Designing a minibinder against a DUF952 domain-containing protein

A protein surface rich in charged groups is already well served by water, and a binder must repay the cost of displacing that water with hydrogen bonds, ion pairs and nonpolar contact. The site considered here, on a DUF952 domain-containing protein from Acidimicrobiia, posed this problem. Its loops, strand and short helical stretch mixed acidic side chains and arginines with leucines and aromatic rings. All structures and effects described here came from computer prediction, and real binding may differ.

Target sequence: MPGNLYHAAIPEEWERARIAGSYTVSTRERSLDDEGFIHCSYHHQVEQVANNFYADLPDLMLLEIDPTQLNVAVLDENLDGGDERFPHVYGPVPLHAIVAASPWIRSPDGRYVLDAGD

Starting binder, 91 residues: MLRPGEAVNLPQELEPGRYLVLRVAPEPPKMPGYIEVPDEDAEPYRVFARIYDEDDPDEIVVEYDEEELRALREALRELAERYRRYLRRRR

Predicted starting complex, target first:
């Protein structure tokens, strides 16, 4: 598995996960139990996901997940018929697998942009 | 309790990089490769199965060989046990 996985999280959901000990949100308003897996992204995909699904929110938490710390399957799938495969995590993400959680603020023009100079 | 739209997926590894994935849902998945598996214990939800292969993620398998069928039966037993426990905790 090359590289870490990324997930755009709603800050309130991230806060609840920190208290619960694991992260179980698939997309906004759909849990792991609802979907059966957590929708994640490779690095080059996460900006488009944020803008496609979260542009109305002023801020997010960008989660970085080390897949070698997961004990559940990560499947590289194209389940919606689009042009790309996305990594799907088929179980809860324990906090120790989340190696970074960074505030991600929508720019003044209403778009999420990853900084190239992080 | 399970609510409308809730689903459960249970991947079971057949061999390194190849999985049998069960999905319990009220409606069929909107992508190819899932077959419906009769399971009276799942009502009102339905059970679907798919084979996933890391070397060919777009592969569609609709006829299962003996090993895959054995894994499916085993996964269904595990699903039934998890589903009964889940319903008890949610009721």
């Amino acid at each position: 598995m090359p590289g870490n996985l990324y997930h755009a999280a709603i800050p309130e959901e991230w806060e609840r996960a920190r208290i619960a000990g694991s992260y179980t949100v698939s997309t906004r308003e759909r849990s792991l139990d609802d979907e059966g897996f957590i929708h994640c992204s490779y690095h080059h995909q996460v900006e488009q996901v944020a803008n496609n699904f979260y542009a109305d929110l002023p801020d997010l938490m960008l989660l970085e997940i080390d897949p070698t710390q997961l004990n559940v399957a990560v499947l590289d799938e194209n389940l919606d018929g689009g042009d790309e495969r996305f990594p799907h995590v088929y179980g809860p993400v324990p906090l120790h697998a989340i190696v970074a959680a960074s505030p991600w603020i929508r720019s003044p023009d209403g778009r999420y942009v990853l900084d190239a100079g992080d | 309790m399970l609510r409308p739209g809730e689903a459960v997926n249970l991947p079971q590894e057949l061999e390194p990089g190849r999985y049998l994935v069960l999905r319990v849902a009220p409606e069929p998945p909107k992508m190819p490769g899932y077959i419906e598996v009769p399971d009276e214990d799942a009502e009102p939800y339905r059970v679907f199965a798919r084979i996933y292969d890391e070397d060919d993620p777009d592969e569609i398998v609709v006829e299962y060989d003996e090993e895959e069928l054995r894994a499916l039966r085993e996964a269904l037993r595990e699903l039934a046990e998890r589903y009964r426990r889940y319903l008890r905790r949610r009721r």

In the starting model, the binder's Ala7 and Asn9 hydrogen-bonded to the backbone of the target's Asp33 and Glu35. The binder's Pro11, Tyr19, Met31 and Tyr52 lay against a patch that included the target's Ala73, Leu75, Leu79 and Tyr90, and two salt bridges added to the interface. Each round altered the running best, initially this design, and was compared with it.

The first round made the change Arg50Asn in the binder's third strand, where the arginine had formed a salt bridge with the target's Glu77. Predicted affinity was about the same, and the starting design stayed. Asn50 had no steady partner, while the binder's Lys30 and Tyr34 came to rest on the target's Asp80 and Leu79. The salt bridge was apparently dispensable, or these contacts made up for it.

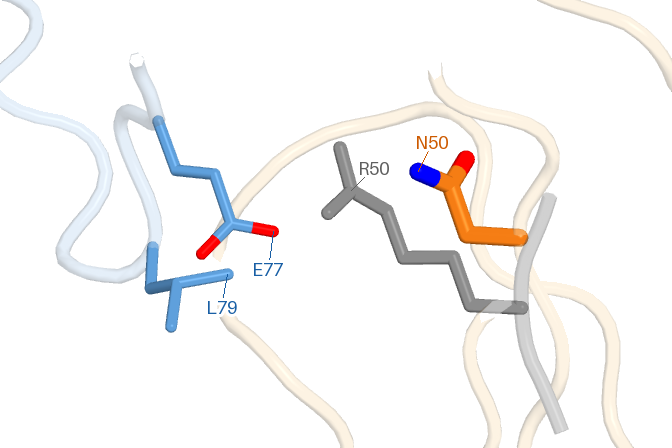
Arg50Asn near the target's Glu77 and Leu79, with the old side chain in gray, the new one in orange and target residues in blue. Only one of the repeated predictions is pictured each time, with dashes for its possible hydrogen bonds; the text counts only contacts that most of the models share.

Round two, Pro57Phe, replaced a binder loop proline that had rested against the target's Arg85. Predicted affinity was lower, and the variant could not be placed reliably on the target. Proline restricts the backbone, so the loop may have needed that stiffness or lacked room for an aromatic ring.

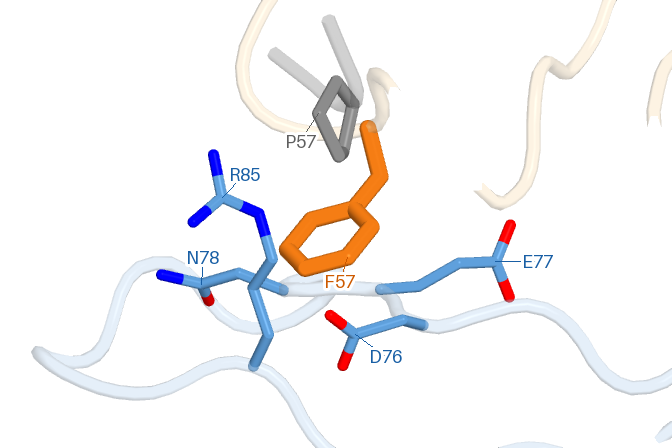
Pro57Phe laid onto the earlier pose, with the target's Asp76, Glu77, Asn78 and Arg85.

In round three the change was Tyr52Asp, on the third strand. The tyrosine had lain across the target's Leu75, Asp76 and Glu77 and hydrogen-bonded to the backbone of Asp76. The result was lower predicted affinity, with no dependable binding geometry. Aspartate probably offered too little reach and surface, while bringing negative charge toward two acidic residues.

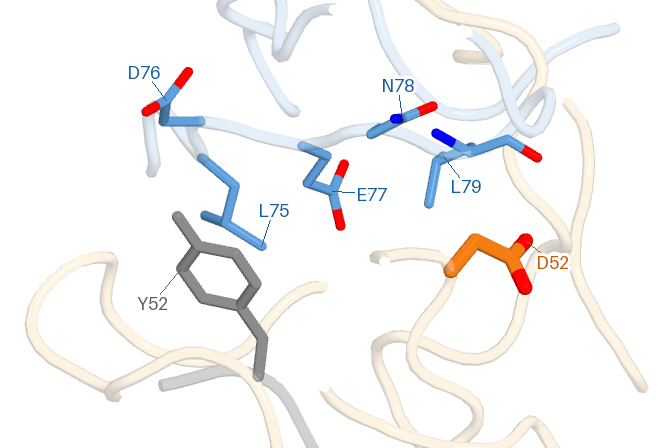
Tyr52Asp laid onto the earlier pose, beside the target's Leu75 through Leu79.

Round four tested Arg50Leu, again removing the partner of the target's Glu77. Predicted affinity fell, and the placement of the binder became uncertain. Since asparagine had been tolerated, the lost salt bridge was an unlikely explanation by itself. The position seemed to prefer a polar side chain, charged or not.

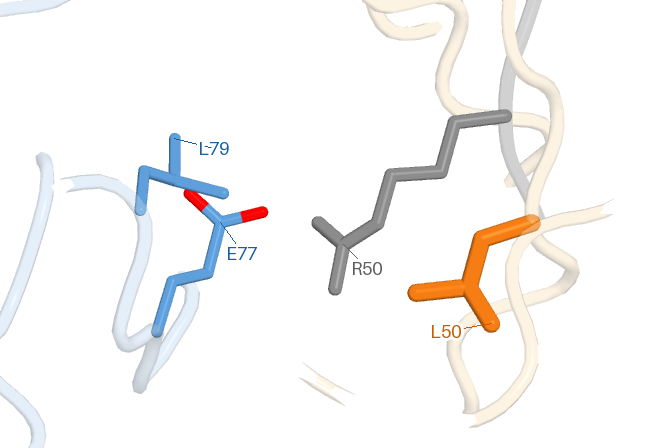
Arg50Leu with the target's Glu77 and Leu79.

Met31Glu, in round five, altered a binder loop residue that had leaned on the target's Leu79. Predicted affinity was higher, and this became the running best. Glu31 still touched Leu79, but also lay against the target's Asn78, hydrogen-bonded to its backbone and paired with Arg85. The binder's Lys30 gained a backbone-to-backbone hydrogen bond with Leu79 and contact with Asp80, and its Tyr34 settled on Leu79. This closer seating of the loop probably outweighed both the loss of the binder's Arg50 salt bridge and the proximity of Glu31 to the target's like-charged Glu77.

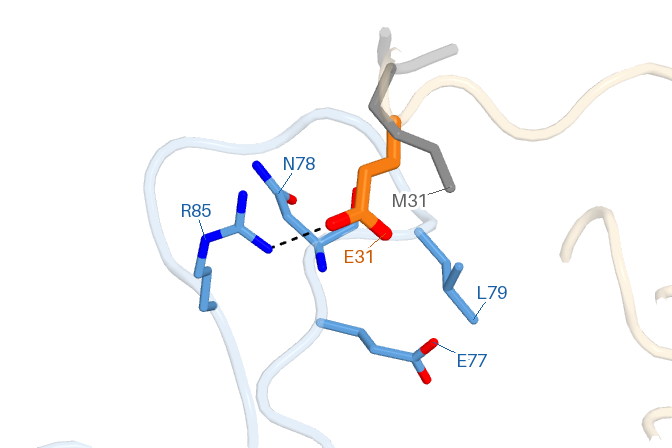
Met31Glu, with the old binder laid onto the new pose, near the target's Glu77, Asn78, Leu79 and Arg85.

Round six introduced Asp55Tyr at a binder loop position with no steady target contact. Predicted affinity was far lower, and no reliable pose emerged. The contacts did not explain this, though aspartates often stabilize turns, and this one may have shaped its loop.

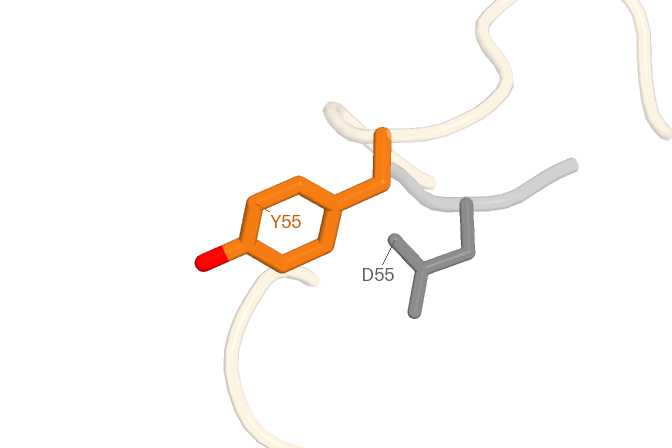
Asp55Tyr laid onto the earlier pose, with no target residue near enough to be drawn.

Round seven combined Pro11Ala/Tyr86Leu. The binder's Pro11, in the first strand, had touched the target's Tyr90, whereas Tyr86, in the helix, had no steady partner. Predicted affinity was far higher, and both changes were carried forward. Ala11 kept the Tyr90 contact, and Leu86 just grazed the target's Asp33 and Asp34. The binder's Ala7 gained a backbone hydrogen bond to the target's Arg30, and its Asn9 a backbone-to-backbone bond with Glu35. The target's Arg85 lost its bonds to the binder's Glu31 and Pro57, but also an unfavorable neighbor in Arg50. Removing proline may have let the strand pair better, or the smaller leucine may have eased the approach, but neither change was tested alone.

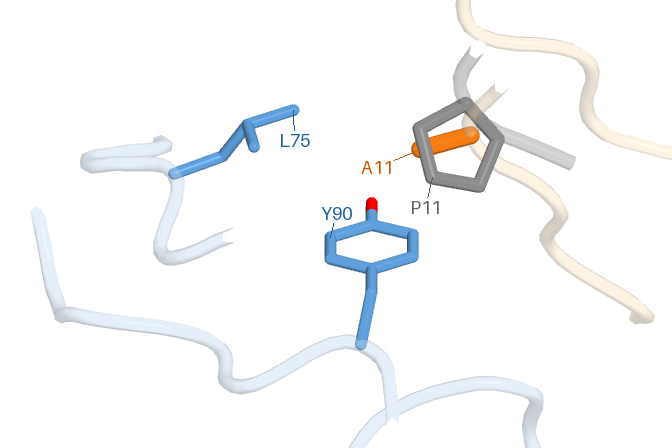
Pro11Ala with the target's Leu75 and Tyr90.

In round eight, Arg82Leu replaced a helix residue that had lightly brushed the target's Leu32, Asp33, Glu35 and Gly36. Predicted affinity dropped. Leu82 only skimmed Asp33, and the target's Arg85 again paired with the binder's Glu31 while lying close to its Arg50. A positive charge near this acidic stretch may have helped even without a steady salt bridge.

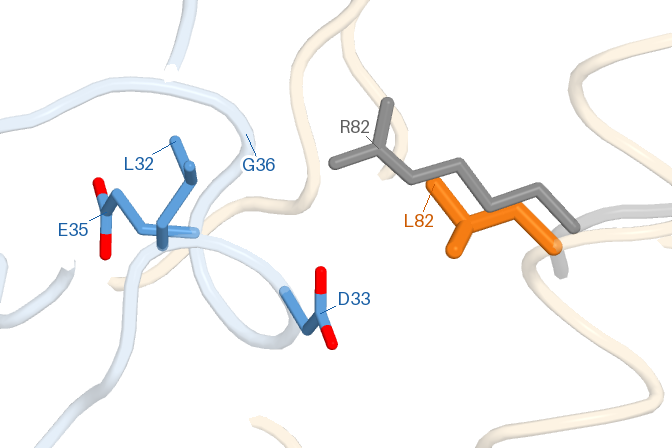
Arg82Leu beside the target's Leu32, Asp33, Glu35 and Gly36.

Ala7Val followed in round nine, at the loop residue whose backbone bonded to the target's Arg30. This gave lower predicted affinity. Val7 kept the bond, and the contacts around the target's Arg85 shifted as in round eight. A branched, nonpolar side chain perhaps suited this polar edge poorly.

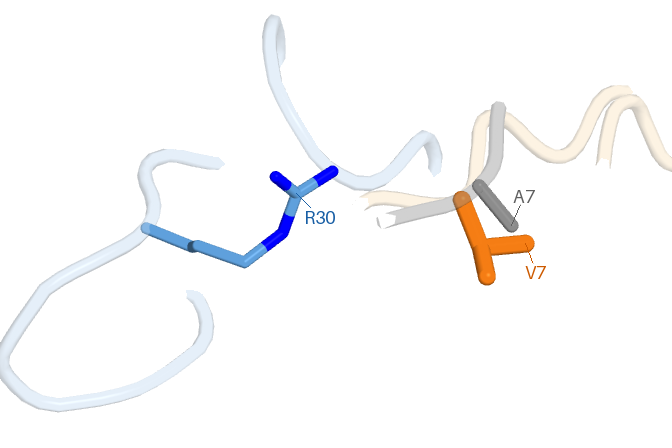
Ala7Val with the target's Arg30.

Round ten made the change Asn9Phe in the first strand. The asparagine had bonded to the backbone of the target's Glu35 through both its main chain and its side chain, and had touched Phe37. Predicted affinity was far lower, with no trustworthy pose. Phenylalanine could not supply the side-chain hydrogen bond, and its bulk probably kept the two backbones apart.

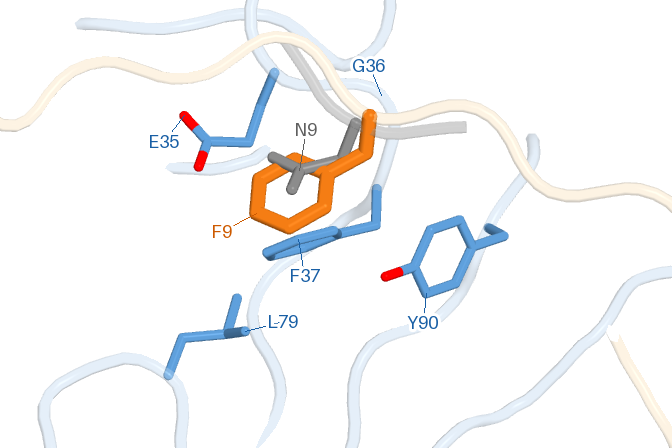
Asn9Phe laid onto the earlier pose, with the target's Glu35, Gly36, Phe37, Leu79 and Tyr90.

Round eleven tested Arg23Ile in the second strand, where the arginine had made only glancing contact with the target's Leu79. Predicted affinity fell sharply, and the complex could not be modelled with confidence. So light a contact hardly accounted for this, and the arginine may have supported the binder's own structure.

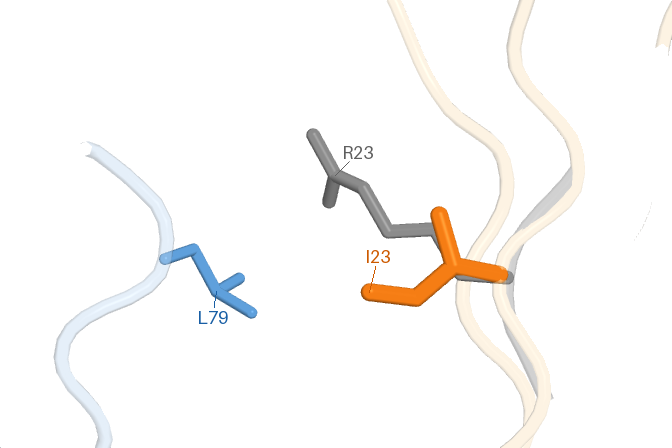
Arg23Ile laid onto the earlier pose, near the target's Leu79.

Val8Lys, in round twelve, changed a first-strand residue at the fringe of the target's Asp34 and Glu35. Predicted affinity was essentially unchanged, and the change was not kept. Lys8 formed no salt bridge with either acid and instead lay near the target's Arg30, so its charge apparently found no useful partner.

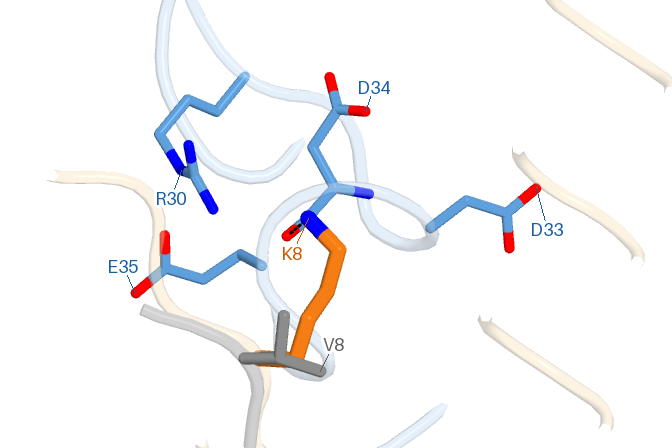
Val8Lys with the target's Arg30, Asp33, Asp34 and Glu35.

Round thirteen introduced Tyr34Glu, replacing a binder loop ring that had rested on the target's Leu79. The variant had far lower predicted affinity. Glu34 made no steady contact, the binder's Lys30 left the target's Asp80, and its Glu31 lost the hydrogen bond to Asn78. Renewed pairing of the binder's Arg50 with the target's Glu77 did not compensate. The ring had probably both covered the leucine and held the loop in place.

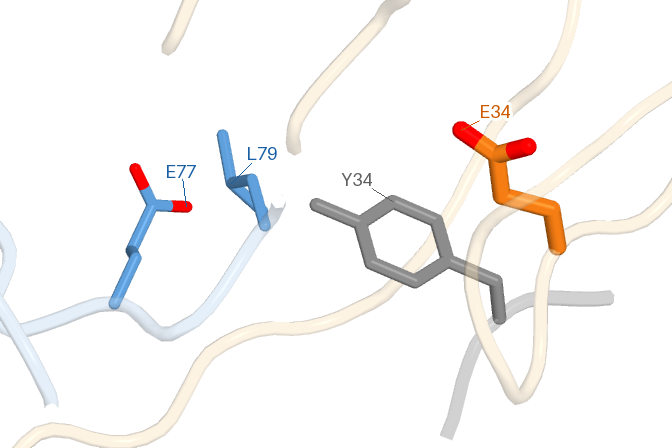
Tyr34Glu near the target's Glu77 and Leu79.

In round fourteen, Ala7Ser revisited the residue bonded through its backbone to the target's Arg30. Predicted affinity rose, making this the running best. Ser7 retained that bond, and the binder's Arg23 now rested on the target's Leu79. No new bond from the hydroxyl appeared, but together with the valine result this suggested a preference for a small, polar side chain.

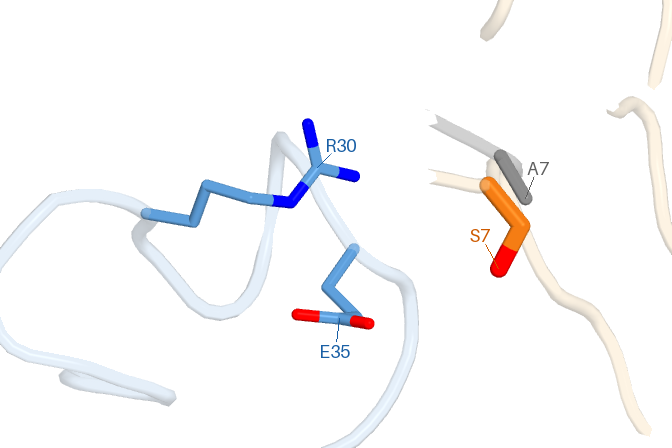
Ala7Ser with the target's Arg30 and Glu35.

Round fifteen tested Asp58Asn, in a loop where the aspartate had formed a salt bridge with the target's Arg85. Predicted affinity held about level, and the running best stood. Asn58 hydrogen-bonded to the same arginine, so a neutral partner seemed sufficient. In the binder's helix, Leu86 lost contact with the target's Asp34, while Arg90 moved clear of the target's like-charged Arg30.

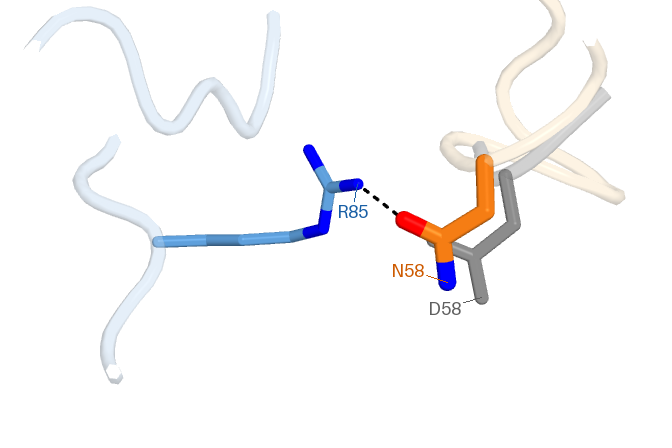
Asp58Asn with the target's Arg85.

Pro32Glu, in round sixteen, altered a binder loop residue without a steady target partner. There was no appreciable shift in predicted affinity, and the proline stayed. Glu32 also found no partner and presumably faced solvent. The binder's Arg90 again moved away from the target's Arg30, without evident benefit.

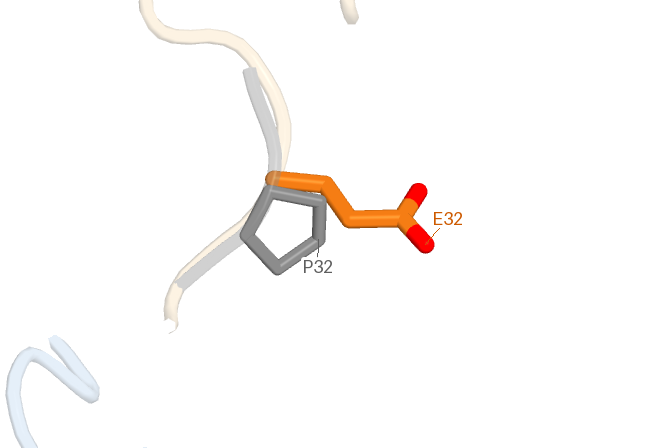
Pro32Glu, with no target residue near enough to be drawn.

Round seventeen paired Glu31Asn/Tyr52Thr. The binder's Glu31 had touched the target's Asn78 and bonded to its backbone, close to Glu77, while Tyr52 had covered Leu75 and Asp76 and bonded to the Asp76 backbone. Predicted affinity was far lower, and the binding geometry was uncertain. Both replacements were shorter and may have failed to reach the target backbone. The loss agreed with round three, but could not be assigned to either change alone.

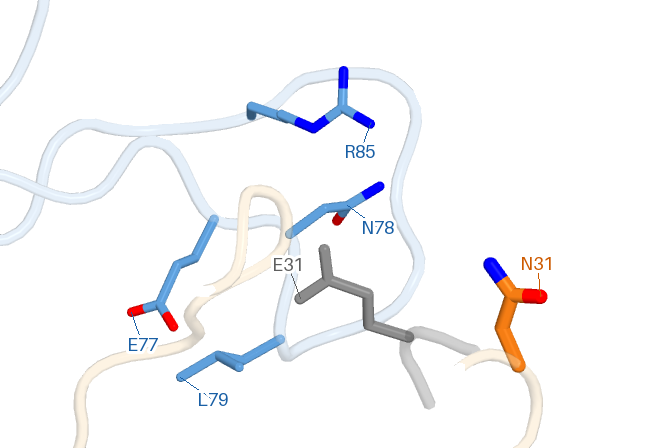
Glu31Asn laid onto the earlier pose, with the target's Glu77, Asn78, Leu79 and Arg85.

The best design overall was that of round fourteen, carrying Ala7Ser/Pro11Ala/Met31Glu/Tyr86Leu. Its predicted affinity was far higher than that of the start, and its interface was modelled with confidence.

Final sequence: MLRPGESVNLAQELEPGRYLVLRVAPEPPKEPGYIEVPDEDAEPYRVFARIYDEDDPDEIVVEYDEEELRALREALRELAERYRRLLRRRR

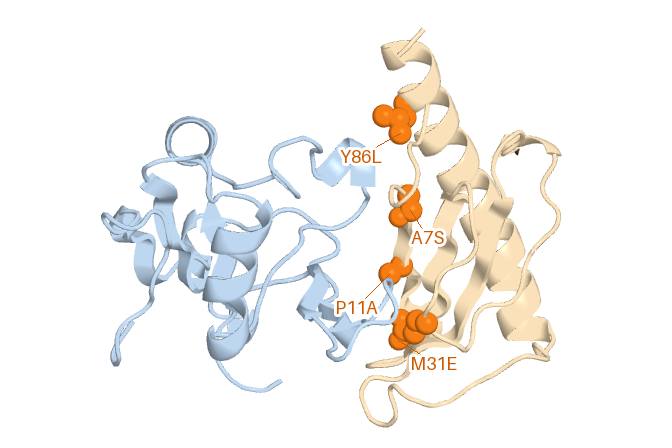
The final complex, with the target in pale blue, the binder in pale orange and the changed side chains as orange spheres.

The predictions favored a binder that hydrogen-bonded to the target's exposed backbone and covered its leucines. At one end, this meant a small residue at binder position 7, preferably serine, by the target's Arg30, and asparagine at 9 against Glu35. At the other, it meant glutamate at binder position 31 reaching the target's Asn78, with tyrosines at 34 and 52 over Leu79 and Leu75. Alanine at 11 and leucine at 86 were favored as a pair. Individual salt bridges seemed less important, since asparagine served at binder positions 50 and 58.

The predictions disfavored nonpolar replacements at binder positions 7, 9, 23, 50 and 82, acids in place of the two tyrosines, and aromatic rings at loop positions 55 and 57. The binder's Arg23, Asp55 and Arg82 were best retained, although they had little or no contact with the target when they were tested.